# Varying an antibody Fv against a GntR family regulator

An asparagine in a short loop stands out in this otherwise mostly helical site, with aspartates and tyrosines of the antibody's light chain gathered around it. The target is a GntR family transcriptional regulator from Gammaproteobacteria, possibly a single domain of it. All structures and binding effects here are model predictions, not experimental findings.

Target sequence: MRYAAEHATDEQIDLLAKALEINSQSLDNNAAFIRSDVDFHRVLAEIPGNPIFMAIHVALLDWLIAARPTVTDQALHEHNNVSYQQHIAIVDAIRRHDPDEADRALQSHLNSVSATWHAFGQTTNKKK

Starting Fv: VH: QVQLVQSGAEVKKPGASVKVSCKASGYDFEYHSIHWVRQAPGQGLEWMGYIFPFGGLTEYNQKFKDRVTMTRDTSTSTVYMELSSLRSEDTAVYYCARLDKSGFEGNYWGQGTLVTVSS VL: DVVMTQSPLSLPVTLGQPASISCRSSQSVLDEDGYTYLHWFQQRPGQSPRRLIYKVSNRDSGVPDRFSGSGSGTDFTLKISRVEAEDVGVYYCSQTLELPWTFGGGTKVEIK

Predicted complex (target, then binder):
């Protein structure tokens, strides 16, 4: 994220705007939100131009999609809104060219996603 | 508290243009779409399009594509809808609204702006 | 465009009695992921519209539980279990699956 905050072009910012707009329209459709989330992170990872970072980032998202626990649509919609707010924080830091905040915002987002899947995993383990 | 405050009523002649403003407050302006919906006297609602202020991304109802322009000014948290080549059938109340497809973030409307087109 | 047809156009009701409004879409508003993008709006006299119900049956925040939505395919219903004086106004169904977004012609609810 540091490179993105330091070097993002106006064209890359426009691509982030389009991805974020699609993300905002998908909050209550969990399948569409997952697809738009993957696309947002692909746009974000392309800014540095590092294909290894891109491949790792996409593989992690594909794994999280495949491992997605069965929970209510209400619970997922609430988490989708939290994720959208976190995406905004990342984009704001990139637009301001603030690499320390961009890195912090991404780490906070990834920690939040990890905590969400852990909580959902505990819920699904109780299904027996 | 989310608020959308629109500019005042306007009277225009056929062939003129009108530009209605919608000032937003109480939320993160750039990251929520603003829709425009109009209502002719005694009639129902008609969707005109929306703008997503970050990047100024727009979608227009094809009925209005060549006549409508939506813009924003992030420094004043204001969206504008301009309708050109006005006709008498464009006489309506024009609403701005923060509508999302999700329903999760709620539903907020401006007070409406009457535009009267008469010769 | 997806045409939304409401019935009745005018609905006089007695206070405390139920009311039912029908909406038919000219084509399905179900997306490929299983979500149906059919919504209901209320416009009280002299006021801006507000959404009551989204995605067929979900009440917006602050909407009383006397309002309920149901339906599938192309046929949808808004019900008010016990009409109150504040429920007077025009009700619109709407779809947001296809551009342009479209509204029904409205149903005017009044107390007789």
């Amino acid at each position: 994220m540091r490179y993105a905050a330091e070097h993002a072009t106006d064209e890359q910012i426009d691509l982030l705007a389009k991805a974020l707009e699609i993300n905002s329209q998908s909050l209550d459709n969990n399948a569409a939100f997952i697809r738009s989330d993957v696309d947002f992170h692909r746009v974000l990872a392309e800014i540095p131009g590092n294909p290894i970072f891109m491949a790792i980032h996409v593989a992690l998202l594909d794994w999280l999609i495949a491992a997605r626990p069965t929970v209510t649509d209400q619970a997922l919609h609430e988490h989708n809104n939290v994720s959208y707010q976190q995406h905004i924080a990342i984009v704001d830091a990139i637009r301001r060219h603030d690499p320390d905040e961009a890195d912090r915002a991404l780490q906070s987002h990834l920690n939040s996603v990890s905590a969400t899947w852990h909580a959902f995993g505990q819920t699904t383990n109780k299904k027996k | 508290q989310v608020q959308l405050v629109q500019s005042g009523a306007e009277v225009k002649k056929p062939g003129a243009s009108v530009k209605v403003s919608c000032k937003a407050s109480g939320y993160d302006f750039e990251y929520h779409s603003i829709h425009w919906v109009r209502q002719a006297p005694g009639q129902g609602l008609e969707w005109m399009g929306y703008i997503f202020p970050f990047g100024g991304l727009t979608e227009y109802n094809q009925k209005f594509k060549d006549r409508v322009t939506m813009t924003r000014d992030t420094s004043t948290s204001t969206v504008y809808m301009e309708l050109s080549s006005l006709r008498s059938e464009d006489t309506a109340v024009y609403y701005c609204a923060r509508l999302d497809k999700s329903g999760f973030e709620g539903n907020y409307w401006g007070q409406g702006t009457l535009v009267t087109v008469s010769s | 465009d997806v045409v939304m047809t409401q019935s009745p156009l005018s609905l006089p009701v007695t206070l405390g009695q139920p009311a039912s409004i029908s909406c038919r879409s000219s084509q399905s508003v179900l997306d490929e992921d299983g979500y149906t993008y059919l919504h209901w709006f209320q416009q009280r006299p002299g006021q801006s519209p507000r959404r009551l119900i989204y995605k067929v049956s979900n009440r917006d925040s602050g909407v009383p539980d006397r309002f309920s939505g149901s339906g599938s395919g192309t046929d949808f219903t808004l019900k008010i279990s016990r009409v109150e004086a504040e429920d007077v106004g025009v009700y619109y169904c709407s779809q947001t699956l296809e551009l342009p977004w479209t509204f029904g012609g409205g149903t005017k609810v009044e107390i007789k």

Numbering runs sequentially along each chain and follows no antibody scheme. Each variant is built on the parent, the best design so far, and compared with it.

## 1. Heavy Y31→G

Heavy Y31, in CDR-H1, lies against target L20, I88 and D92, and hydrogen-bonds to D92, R95 and the Y84 backbone. Under Y31→G, the predicted affinity moves sharply downward.

No reliable bound structure emerges. Glycine has neither the ring nor the hydroxyl, so it probably gives up nonpolar packing and polar anchoring together.

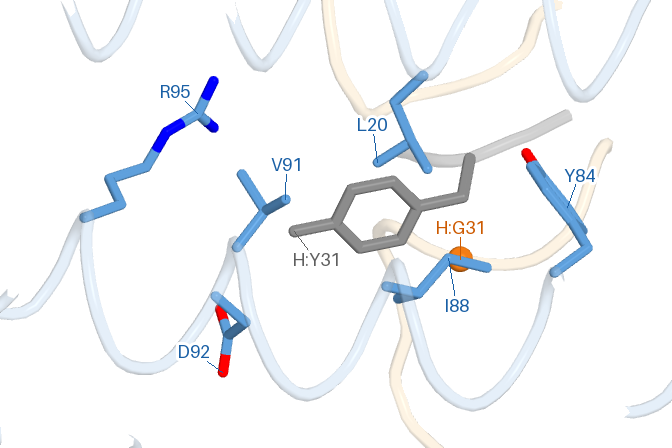
Heavy Y31→G, with the old side chain gray, the new residue orange, and target residues including L20, I88, D92 and R95 blue. In every panel, a dashed line is a polar contact in that particular model; some don't hold up in repeat predictions, and the text doesn't count them.

## 2. Heavy K101→F with light Y54→N

Heavy K101, in CDR-H3, grazes target Q25, while light Y54, in the framework, just reaches target D28. The variant with K101→F and Y54→N is likely to bind far less avidly than the parent.

The Fv cannot be placed with confidence, and such slight contacts do not explain why. Either residue might support the neighboring loops.

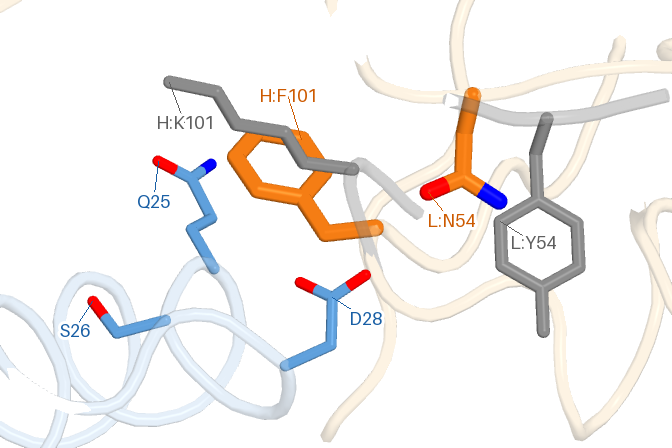
Heavy K101→F and light Y54→N near target Q25, S26 and D28.

## 3. Heavy G55→L

Heavy G55, in CDR-H2, brushes target A17. What happens to modelled binding with G55→L is that it falls steeply.

The complex is too uncertain to inspect. Leucine may crowd the target helix, or the loop may need a backbone turn that glycine adopts most easily.

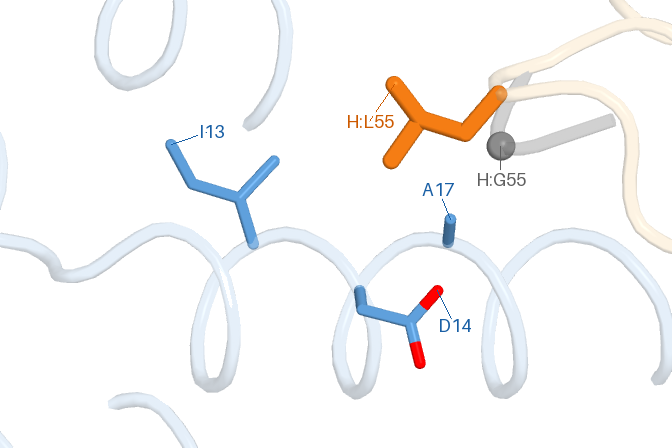
Heavy G55→L beside target I13, D14 and A17.

## 4. Heavy F54→L with light D31→P

Heavy F54, in CDR-H2, covers a largely nonpolar patch of target I13, A17, L20, V91 and R95. Light D31, in CDR-L1, hydrogen-bonds to the target's loop asparagine, N29. Here is the call for F54→L with D31→P: predicted binding is far down.

There is no dependable pose. Leucine offers the patch less surface, while proline removes a hydrogen-bonding group and constrains the backbone. Either could be responsible.

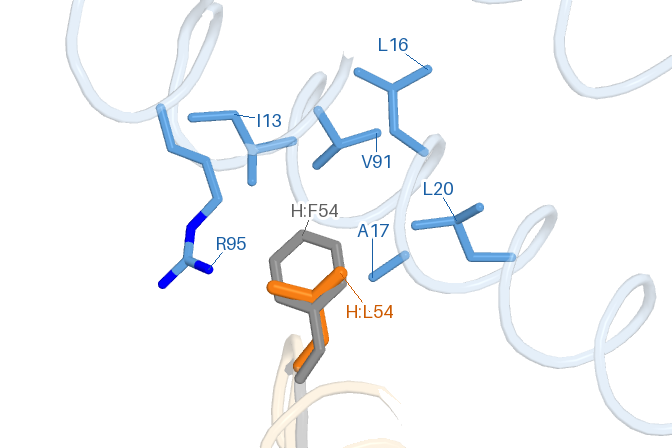
Heavy F54→L among target I13, A17, L20, V91 and R95.

## 5. Heavy S102→F with light Y35→H

Heavy S102, in CDR-H3, rests against target D28. Light Y35, in CDR-L1, lies on target N29 and hydrogen-bonds to the N30 backbone. For the complex, S102→F with Y35→H is computed to be a strongly affinity-reducing change.

The new contacts remain unresolved. Phenylalanine may be too bulky beside the target loop, and histidine may fall short of the backbone that tyrosine reaches.

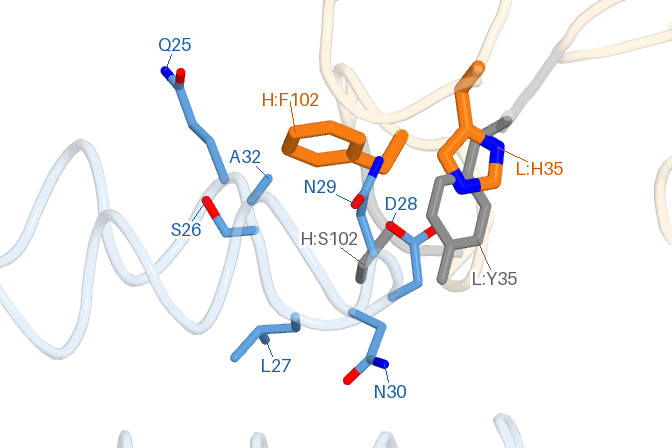
Heavy S102→F and light Y35→H around target D28, N29 and N30.

## 6. Heavy Y31→R with light Y35→F

Heavy Y31 spans target L20, I88, D92 and R95, and light Y35 engages target N29 and N30. If Y31→R and Y35→F are introduced, binding is expected to weaken greatly.

No trustworthy complex results. Arginine would bring positive charge near target R95, and phenylalanine lacks a hydroxyl for the target N30 backbone. Their effects cannot be separated here.

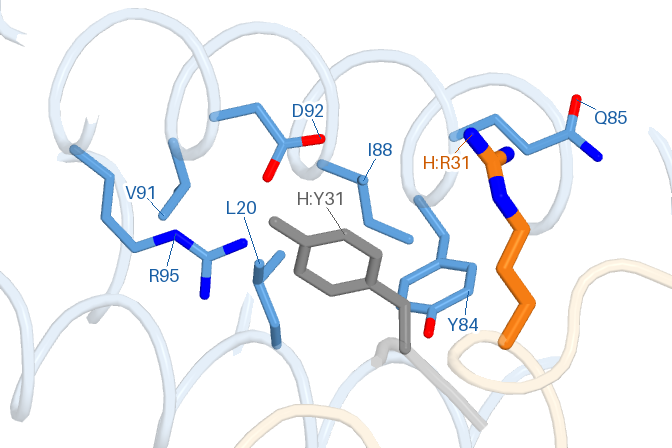
Heavy Y31→R facing target L20, I88, D92 and R95.

## 7. Heavy F54→M

Heavy F54 contacts target I13, A17, L20, V91 and R95. Under F54→M, the predicted affinity hardly moves, and the starting design remains the parent.

Methionine keeps target A17, V91 and R95 but no longer packs against I13 or L20. A flexible hydrophobic side chain apparently covers enough of the patch, so a ring seems optional.

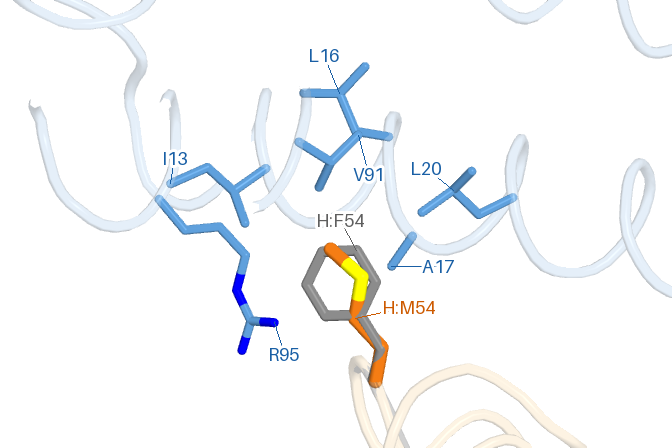
Heavy F54→M among target I13, A17, L20, V91 and R95.

## 8. Heavy Y31→E

Heavy Y31 sets its ring against target L20 and I88 and hydrogen-bonds to D92 and R95. The Y31→E variant is likely to bind much less avidly than the parent.

Its placement is uncertain. Glutamate could pair with target R95, but would also put negative charge beside D92 and nonpolar side chains. Together with the glycine and arginine variants, this suggests that the site favors a neutral ring with a polar tip.

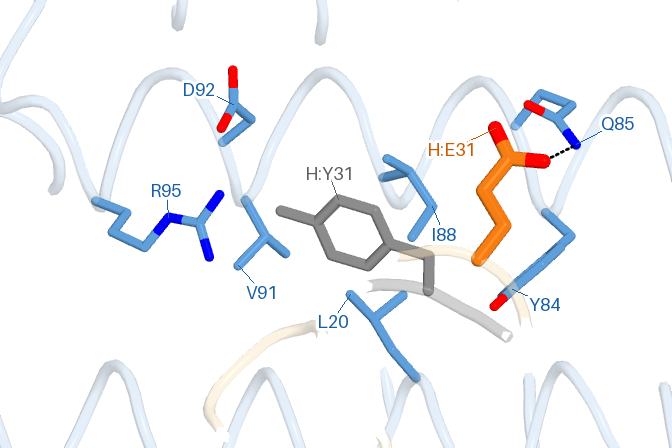
Heavy Y31→E facing target L20, I88, D92 and R95.

## 9. Heavy Y50→M with light Y35→R

Heavy Y50, in CDR-H2, leans on target E21 and hydrogen-bonds to it, while light Y35 contacts target N29 and N30. What happens to computed binding with Y50→M and Y35→R is that it drops a long way.

No clear binding mode appears. Methionine cannot donate a hydrogen bond to target E21, and arginine replaces a rigid ring with a flexible, charged chain. Both may contribute.

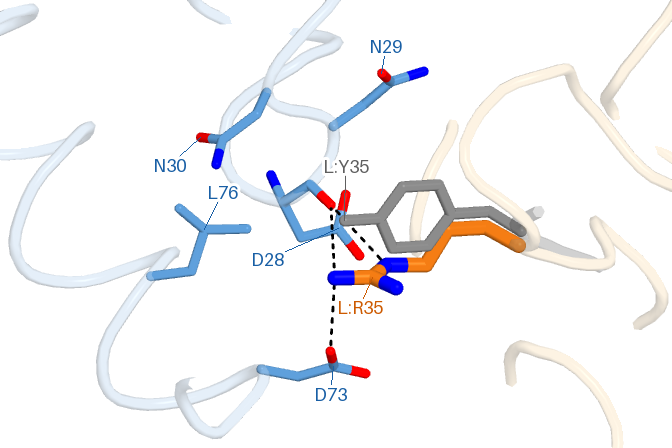
Light Y35→R near target N29, N30, D73 and L76.

## 10. Heavy F52→N with heavy S102→I

Heavy F52, in CDR-H2, sits over target L20 and E21, and heavy S102 meets target D28. Here is the call for F52→N with S102→I: expected binding is heavily down.

The bound geometry is unreliable. Asparagine is a poor partner for a leucine surface, and branched isoleucine may crowd the target loop, but neither substitution is tested alone.

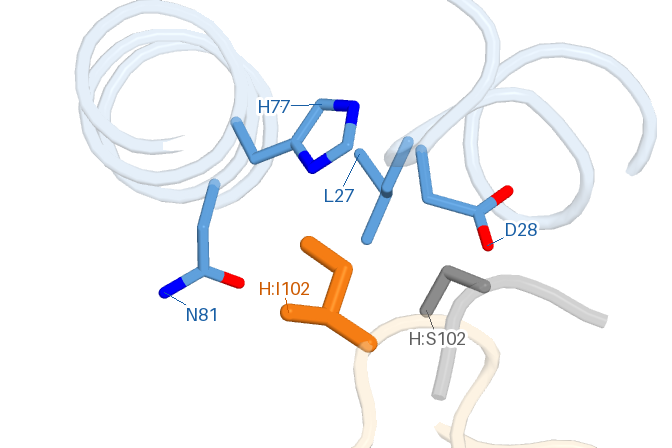
Heavy S102→I, laid onto the parent's pose, near target L27, D28, H77 and N81.

## 11. Heavy D28→N

Heavy D28, in CDR-H1, lies close to another acidic residue, target D92. For the complex, D28→N is predicted to be an affinity-enhancing change, and this variant becomes the parent.

Heavy N28 only skims target I88 and D92, so the gain probably comes from removing charge repulsion while keeping a similar shape. Elsewhere, heavy K101 takes over from heavy S102 in packing against target D28.

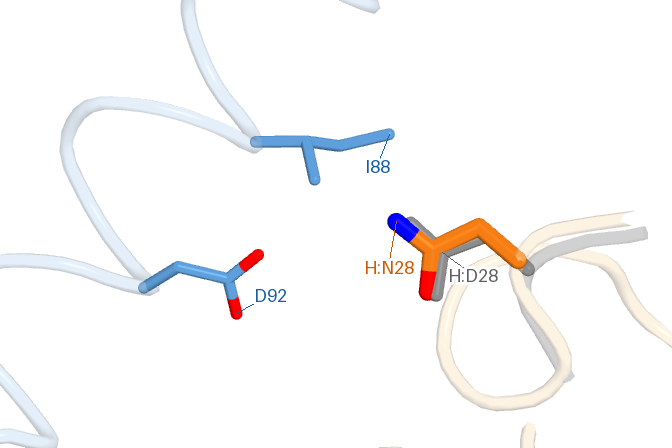
Heavy D28→N beside target I88 and D92.

## 12. Heavy F54→Y with heavy K101→Y

Heavy F54 occupies the patch around target A17, L20 and V91, and heavy K101 now rests on target D28. If F54→Y and K101→Y are introduced, binding is predicted to weaken severely, so neither is kept.

The model settles on no convincing arrangement. The hydroxyl at heavy 54 might be buried without a partner, and heavy 101 loses a positive charge next to an aspartate. Which matters more is unknown.

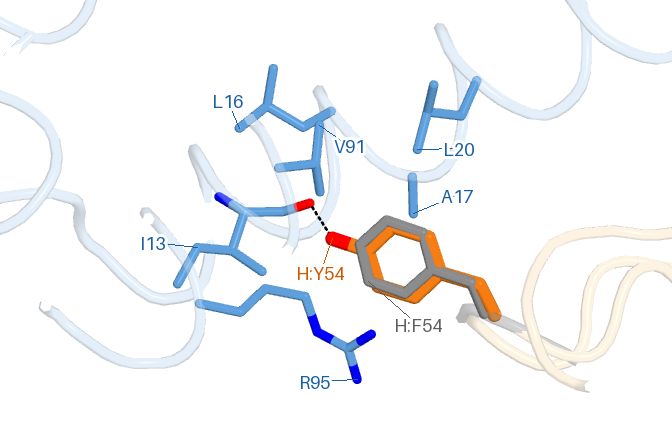
Heavy F54→Y among target I13, A17, L20, V91 and R95.

## 13. Heavy S102→G with light L30→V

In this parent, heavy S102 only grazes target H77, and light L30, in CDR-L1, has no lasting target contact. Under S102→G with L30→V, the modelled affinity moves upward, and both substitutions are carried forward.

Heavy G102 brushes target D28, and light V30 still makes no consistent contact, so these contacts do not explain the gain. The smaller residues may let either loop settle more comfortably.

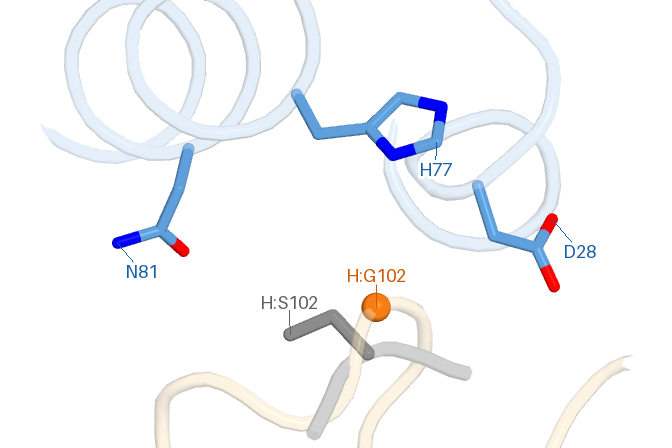
Heavy S102→G near target D28, H77 and N81.

## 14. Heavy H32→R with heavy G103→S

Heavy H32, in CDR-H1, just reaches target Q85, while heavy G103, in CDR-H3, has no persistent contact. The variant with H32→R and G103→S is likely to bind far less avidly than the parent and is set aside.

Heavy R32 hydrogen-bonds to target N81 and lies against Y84, and heavy S103 meets target D28. Heavy Y50 gains packing with target E21, heavy E105 a hydrogen bond to target N81, and light K55 a salt bridge to target D28. However, heavy K101 loses its packing with target D28, and light D33 its hold on target N29. Accommodating the substitutions may disturb the grip on the target loop at a cost that the new contacts cannot repay.

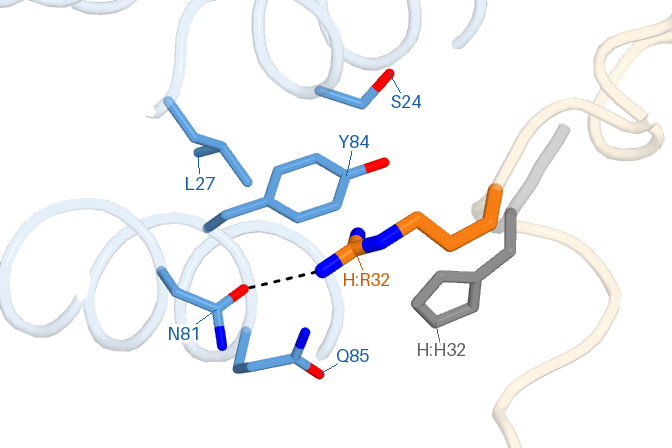
Heavy H32→R near target N81, Y84 and Q85.

## 15. Heavy G103→S

Heavy G103, which has no regular target partner, now changes alone. What happens to predicted binding with G103→S is that it stays roughly put, and the parent is retained.

Heavy S103 lightly touches target N81. Since serine is tolerated, the previous loss probably stems from heavy H32→R, alone or in combination with it.

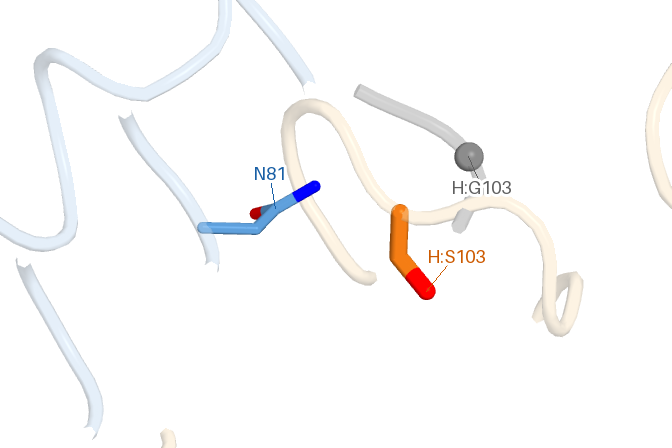
Heavy G103→S beside target N81.

## The final design

The best design is variant 13, carrying heavy D28→N, heavy S102→G and light L30→V. It is predicted to bind far better than the starting Fv, with moderate confidence in the modelled interface.

Final Fv: VH: QVQLVQSGAEVKKPGASVKVSCKASGYNFEYHSIHWVRQAPGQGLEWMGYIFPFGGLTEYNQKFKDRVTMTRDTSTSTVYMELSSLRSEDTAVYYCARLDKGGFEGNYWGQGTLVTVSS VL: DVVMTQSPLSLPVTLGQPASISCRSSQSVVDEDGYTYLHWFQQRPGQSPRRLIYKVSNRDSGVPDRFSGSGSGTDFTLKISRVEAEDVGVYYCSQTLELPWTFGGGTKVEIK

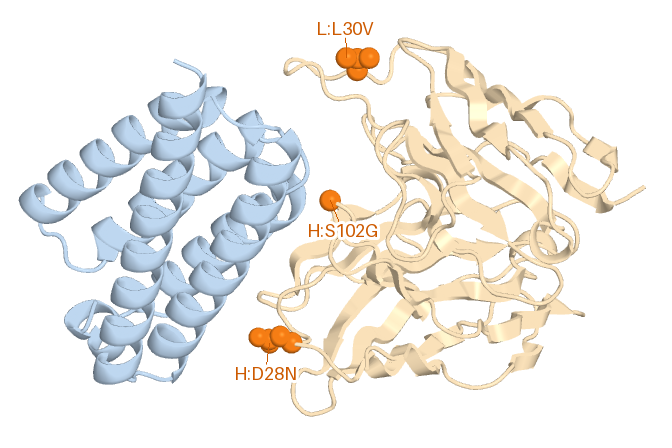
The final complex, with the target pale blue, the binder pale orange and the side chains that differ from the start as orange spheres.

## What this target wants from a binder

Along the helices, the predictions favor tyrosine at heavy 31, packing against target L20 and I88 while hydrogen-bonding to D92 and R95. Heavy 54 suits a large hydrophobic residue, either phenylalanine or methionine. Heavy Y50, F52 and L57 surround target E21, heavy E30 pairs with target R95, and heavy F104 rests on target H77 and E78, though none is tested alone.

At the target loop, the favored design keeps hydrogen-bonding side chains around N29: light D31, D33, Y35 and Y37. Heavy K101 and light K55 meet target D28, and acidic light E32 and D33 pair with target R35.

The predicted gains come from outside these main contacts: a neutral amide at heavy 28 opposite target D92, and glycine at heavy 102 together with valine at light 30. The predictions argue against negative charge at heavy 28, glycine or charged residues at heavy 31, leucine in place of heavy G55, and probably arginine at heavy 32. Bulk at heavy 102, aromatics at heavy 101 and replacements of light Y35 also look unfavorable, but that evidence comes only from paired substitutions.